Researcher: How does a small helical protein grip a surface of strands and loops where greasy side chains lie among charged groups and exposed backbone? That is the problem posed by our target, an SH3 domain-containing protein from Streptomyces.

Target: MSVDRVEKVESTESTESTESSESAGTAAAVTTVAIDYYPVAPGVRLNVRSGPGTGYSVVKVLAEGVQVPIFCQTPGTSVSGPYGTSNIWDNIGGGQFVSDAYVHTGSDGYVASRCA

Starting 69-residue minibinder: SAKAKEDAFKEQMKPGVEEALKEGLIKKKDPSDSSYFMDYLIDALSEEPGIRTPEALLAGLKKLAAKKQ

Modelled complex:
Amino acid sequence: MSVDRVEKVESTESTESTESSESAGTAAAVTTVAIDYYPVAPGVRLNVRSGPGTGYSVVKVLAEGVQVPIFCQTPGTSVSGPYGTSNIWDNIGGGQFVSDAYVHTGSDGYVASRCA
Amino acid sequence: SAKAKEDAFKEQMKPGVEEALKEGLIKKKDPSDSSYFMDYLIDALSEEPGIRTPEALLAGLKKLAAKKQ
Repeated sequence: MSVDRVEKVESTESTESTESSESAGTAAAVTTVAIDYYPVAPGVRLNVRSGPGTGYSVVKVLAEGVQVPIFCQTPGTSVSGPYGTSNIWDNIGGGQFVSDAYVHTGSDGYVASRCA
Repeated sequence: SAKAKEDAFKEQMKPGVEEALKEGLIKKKDPSDSSYFMDYLIDALSEEPGIRTPEALLAGLKKLAAKKQ
């Protein structure tokens, strides 16, 4: 049975693994970045824009239920959507923004760091 | 920071991005733009929810490519 039991068996291994170059010992020690995903509201198609506001160009459109990552959030144009009126825009990566009023975050406020 | 989080995510996905390039699933649109795959990521989310690893990214991109054929 192994293992968990601390077999760590391997033991020890912990010590040897400090190969510096991959030294995962940094804060990003997790090899996976912890990013939360949130779904687009049911019944809507959501514009993805090149900035945090309705004055920015639409670069693509997302279907309902698509889960998007939120890397940071910033205030912009106020939009009314299924979850209420909000001026919060979500950076879903690469400078692509969506209005938080159409994303189910479970909160009326910020759930990620501000972009600036 | 927010930029650091996005950059770390890009770095984490890099092996999957490189493999997708080799397989022809994506193309570099601008050689100097390291974010070019983020558009493909967003498209892939319709096929593979919650992409958190290079393998999940590849799986989503393969599903998209299969639909284009």

Modeller: The structures and binding outcomes here all come from computation, with no laboratory measurement. The binder's first helix lies along target V33, I35 and F71, its second reaches target K60 and I92, and a loop meets target Y37. Each variant changes the best binder so far, our baseline.

Researcher: With K5->L and I42->V, is the binder predicted to become less sticky?

Modeller: No, stickier, so this becomes the baseline. In the first helix, L5 keeps lysine's contact with target I35 and adds F71. In the second, the smaller V42 still touches target K60 and I92, trading L62 for Q96. Leucine plausibly suits its nonpolar neighbours, but neither change can be credited alone.

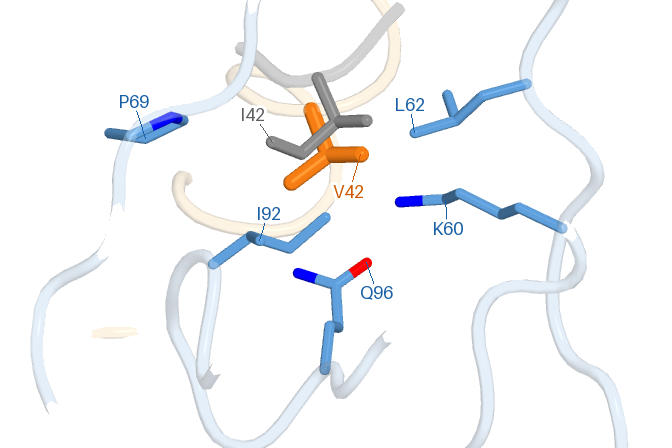
I42->V beside target K60, L62, I92 and Q96, with the old side chain gray, the new one orange and target residues blue. These views use one predicted model apiece and draw its polar contacts as dashes; a bond that most other predictions lack is treated as absent in the text.

Researcher: Does A2->S outperform the baseline?

Modeller: No, they are predicted to perform alike, and A2 stays. Either small residue rests against target C72 from the start of the first helix, so the hydroxyl seems to add little.

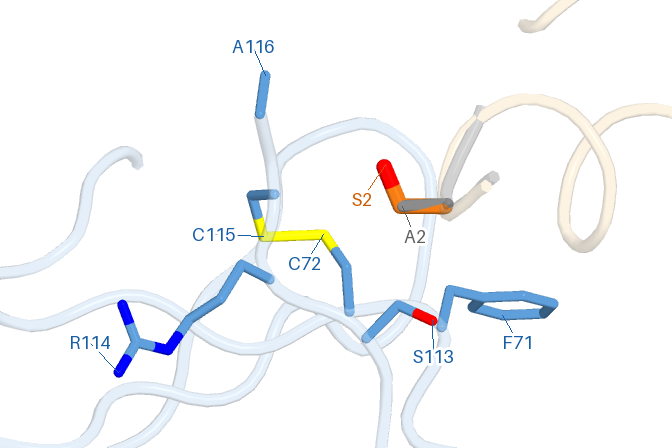
A2->S near target F71 and C72.

Researcher: Does the D39->H variant bind less well?

Modeller: No, about as well in the model, so we keep D39. Histidine preserves this second-helix residue's hydrogen bonds to target K60 and Q96, and also leans on Q96. The K60 bond uses the binder's backbone, which may explain the tolerance.

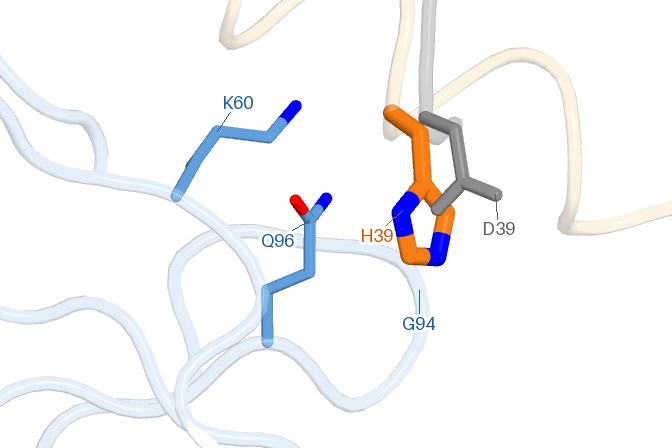
D39->H with target K60, G94 and Q96.

Researcher: After R52->S, is binding more or less avid?

Modeller: Apparently neither; predicted binding is about level, and R52 stays. In the loop, arginine bonds to the backbone of target I35 and lies against Y37, whereas serine only grazes T32 and Y37. A new salt bridge from binder D39 to target K60 may compensate.

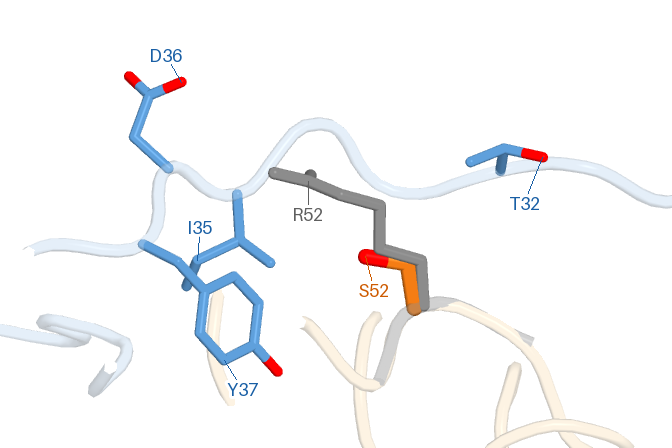
R52->S near target T32, I35 and Y37.

Researcher: Does R52->L make the binder less sticky?

Modeller: No, it is predicted to be about equally sticky, and the baseline stands. Leucine retains the contact with target Y37 but not the bond to I35. Together with serine, it suggests that bond is dispensable.

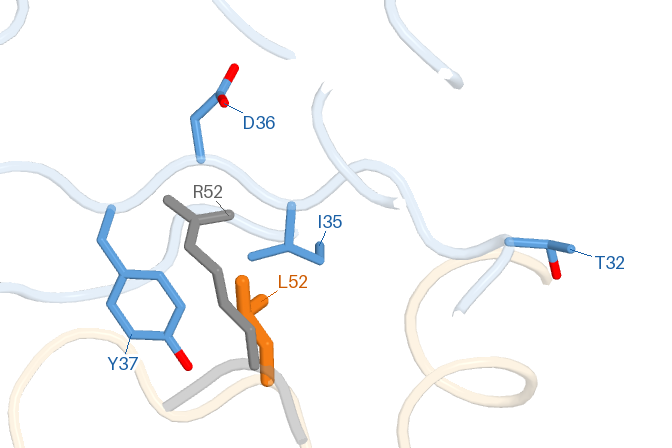
R52->L beside target I35 and Y37.

Researcher: Does the variant with E6->G and V42->L outperform the baseline?

Modeller: No, it is predicted to underperform and is dropped. In the first helix, E6 lies against target F71 and G93 and hydrogen-bonds to N91 and the G94 backbone; glycine merely brushes F71. L42 keeps valine's partners, but binder M38 and D39 lose their hydrogen bonds to the target. Either change could be responsible.

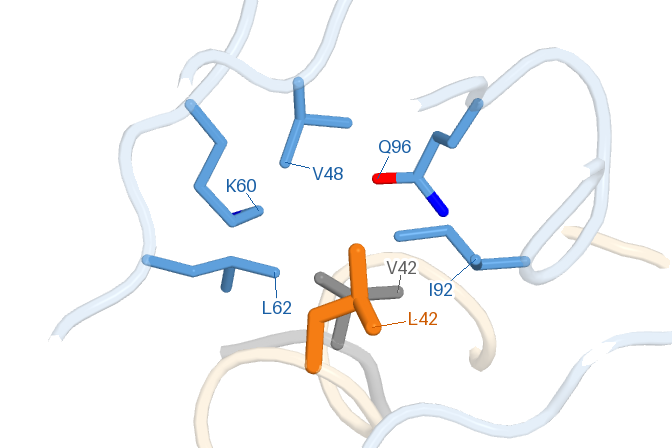
V42->L among target K60, I92 and Q96.

Researcher: Does Q12->F bind less well?

Modeller: No, the prediction is much the same, so Q12 remains. Phenylalanine keeps this first-helix position against target T32 but gives up glutamine's packing and backbone bond with V33. Those contacts seem not to be decisive.

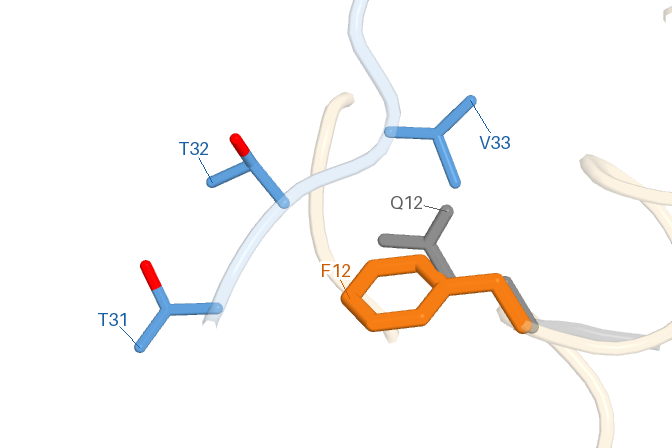
Q12->F alongside target T31, T32 and V33.

Researcher: After V42->E, does the binder hold on more or less avidly?

Modeller: Less avidly, the model suggests, so valine stays. Glutamate forms a salt bridge with target K60 but loses valine's snug contact with K60, I92 and Q96. I infer that nonpolar packing is worth more here than an extra charge pair.

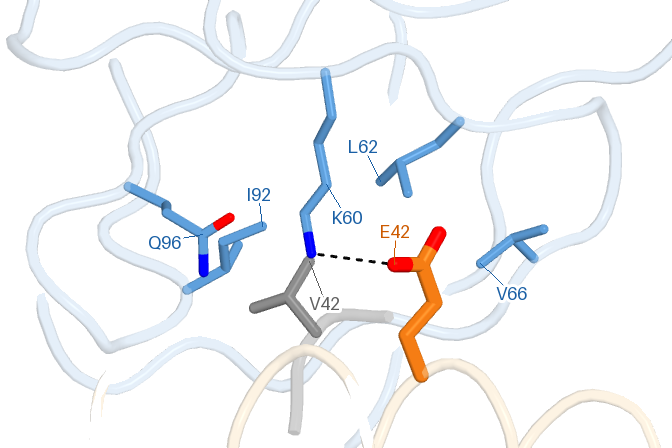
V42->E with target K60, I92 and Q96.

Researcher: Is the binder less sticky with E6->R?

Modeller: Yes, far less by prediction, and we keep E6. The model cannot place this variant reliably, so its contacts are unknown. A long, positive side chain probably cannot replace glutamate as a hydrogen-bond acceptor beside target N91 and G94, a role glycine cannot fill either.

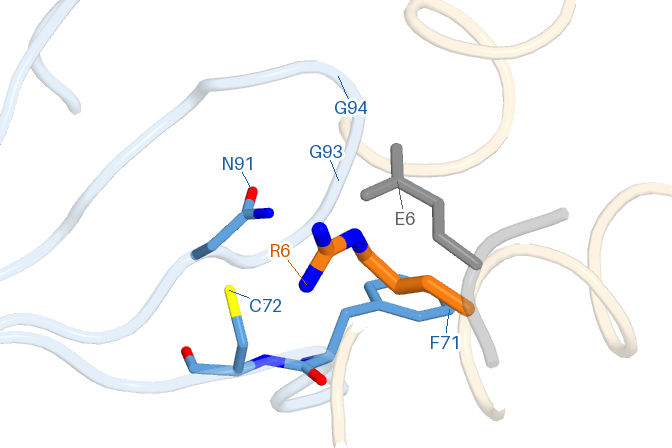
E6->R laid onto the earlier design's pose, near target F71, N91 and G94.

Researcher: Do L5->V and I51->W together outperform the baseline?

Modeller: No, they fall far behind in the prediction and are discarded. Leucine sits against target I35 and F71, which the shorter valine hardly reaches. In the loop, W51 keeps isoleucine's backbone bond to target Y37, while binder E6 loses its bond to target N91. Lost packing is a plausible cause, but tryptophan's bulk could also matter.

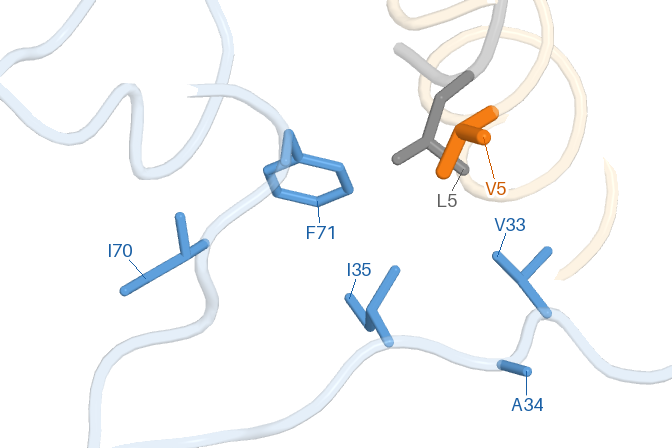
L5->V near target V33, I35 and F71.

Researcher: Does the variant with D43->T and I51->V bind less well?

Modeller: Yes, predicted binding is much weaker, and neither change is kept. On the second helix, D43 forms a salt bridge with target K60, which neutral threonine scarcely touches. V51 retains the backbone bond to target Y37. The missing charge is a suspect, though the pairing leaves that unproven.

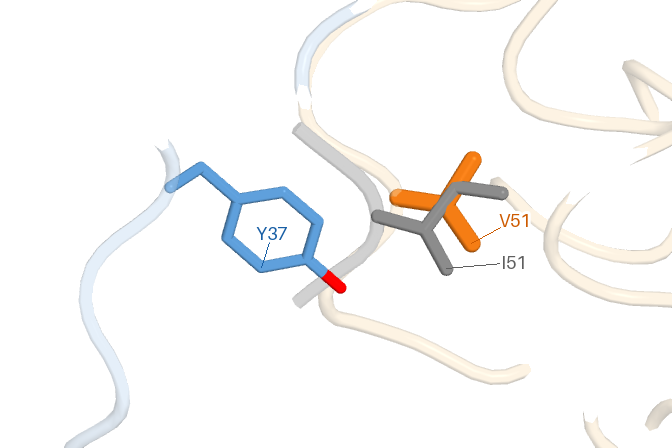
I51->V beside target Y37.

Researcher: After D43->E, is binding more or less avid?

Modeller: Neither, it seems; the computed result is about the same, and D43 stays. Glutamate rests against target K60 without the salt bridge. That particular bridge therefore looks optional, although a negative charge nearby may still help.

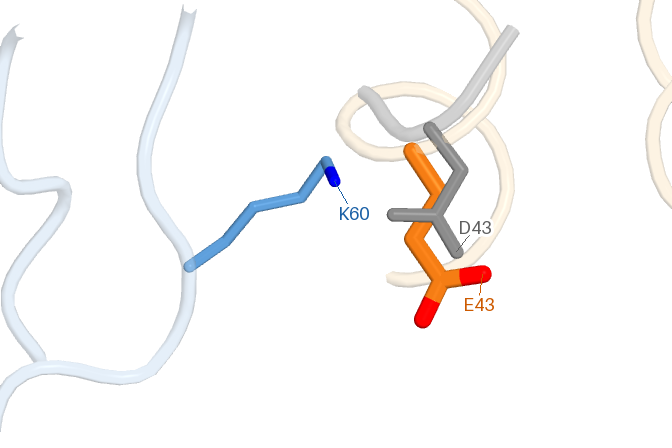
D43->E beside target K60.

Researcher: With M38->V and R52->W, does the binder become less sticky?

Modeller: Yes, far less in the model, so both are dropped. On the second helix, V38 keeps methionine's contacts with target G93 and G94 but loses F71 and the backbone bond to Q96. W52 gives up the bond to target I35, bonds to Y37 and Q67, and spreads over Y37, V66, P69 and I92. The binder shifts, and its E6 loses its hydrogen bonds. The new contacts may come at the expense of the original fit, but either change could drive that.

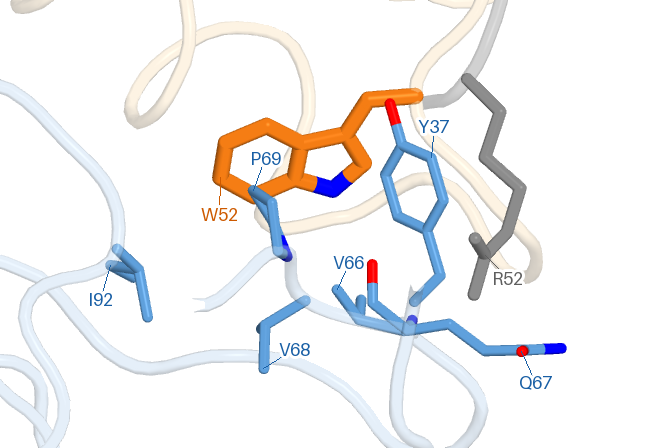
R52->W, with the old binder laid onto the new pose, near target Y37, V66, Q67, P69 and I92.

Researcher: Does the variant with A8->V and F9->R outperform the baseline?

Modeller: No, it is predicted to underperform by a wide margin and is set aside. Both lie in the first helix. V8 presses on target V33, which alanine only skims. R9 keeps phenylalanine's contacts with target I35 and F71 and adds a hydrogen bond to Y37. The contacts don't explain the loss; burying a charge might, though valine's part is unknown.

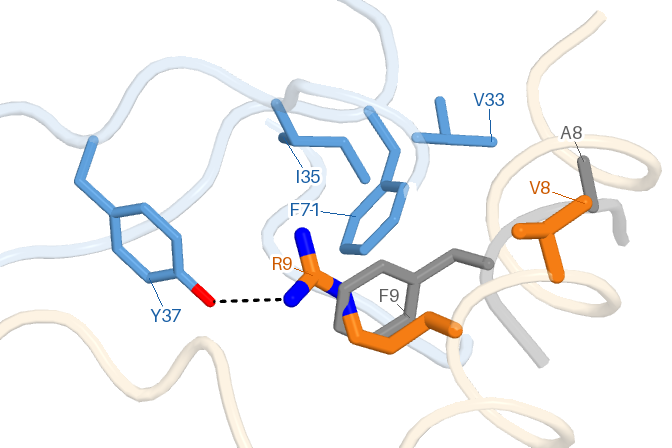
F9->R and A8->V with target V33, I35, Y37 and F71.

Researcher: Does L41->Y bind less well?

Modeller: No, it is predicted to bind better and becomes the baseline. This second-helix leucine has no lasting contact with the target. Tyrosine reaches target P69 and F71 and hydrogen-bonds to Y37. A ring tipped with a hydroxyl seems well suited to a nonpolar patch with a polar partner at its edge.

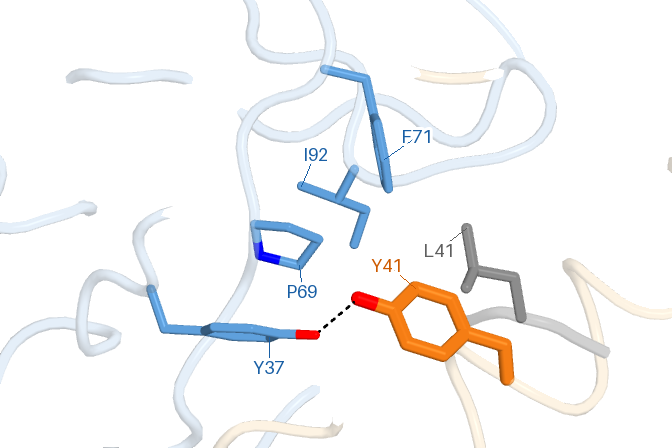
L41->Y among target Y37, P69 and F71.

Researcher: After G50->L, is binding more or less avid?

Modeller: Much less avid, the model suggests, so G50 stays. This loop glycine lightly touches target Y37 and Q67, and leucine packs against both. However, hydrogen bonds from binder E6, D39 and Y41 to target N91, K60 and Y37, respectively, disappear. The loop may need glycine's small size or backbone freedom.

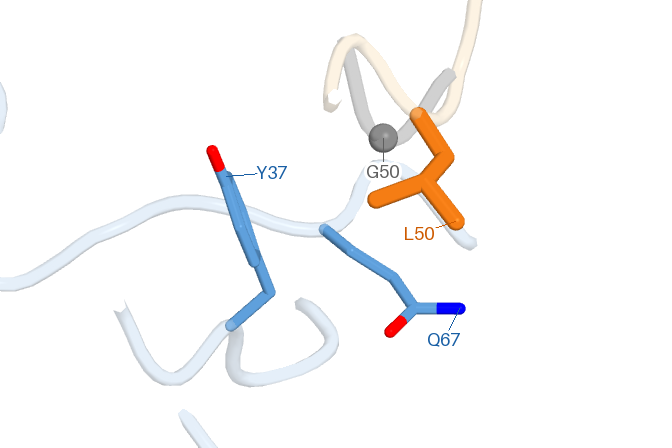
G50->L, with the old binder laid onto the new pose, beside target Y37 and Q67.

Researcher: Does Y41->R make the binder less sticky?

Modeller: Yes, predicted binding falls sharply, and Y41 stays. Arginine bonds to the backbone of target I92 but gives up tyrosine's contacts with Y37, P69 and F71. Binder M38 also loses target F71. Length and a hydrogen bond apparently cannot substitute for the ring's fit.

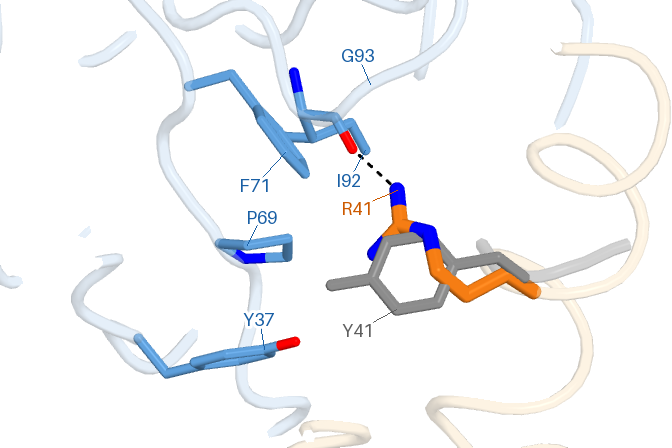
Y41->R near target Y37, P69, F71 and I92.

Researcher: Which design comes out best overall?

Modeller: The one carrying K5->L, I42->V and L41->Y. It has a confidently modelled interface and is predicted to bind far better than the start.

Final binder: SAKALEDAFKEQMKPGVEEALKEGLIKKKDPSDSSYFMDYYVDALSEEPGIRTPEALLAGLKKLAAKKQ

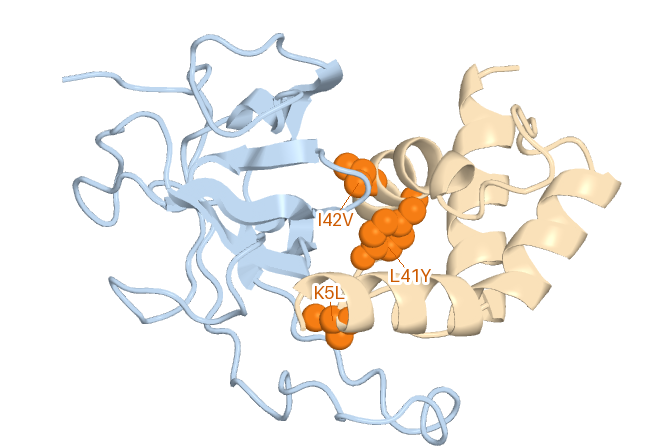
The final complex, with the target pale blue, the binder pale orange and side chains that differ from the start as orange spheres.

Researcher: What does this target want from a binder?

Modeller: The predictions favor nonpolar cover around target F71, supplied by binder L5, F9 and M38, though these are changed only alongside other residues. Evidence is more direct for tyrosine at binder 41, spanning target Y37, P69 and F71, and for glutamate at binder 6, bonding to target N91 and G94. They also favor a compact nonpolar residue at binder 42 against target I92, glycine at binder 50 and, less certainly, an acid at binder 43 near target K60.

Binder positions 2, 12, 39 and 52 tolerate the single changes tried. The predictions argue against arginine at binder 6 or 41, and perhaps 9, against glutamate at 42 and against bulk at 50. On this surface, a new contact seems worth little if it disturbs the packing and hydrogen bonds already in place.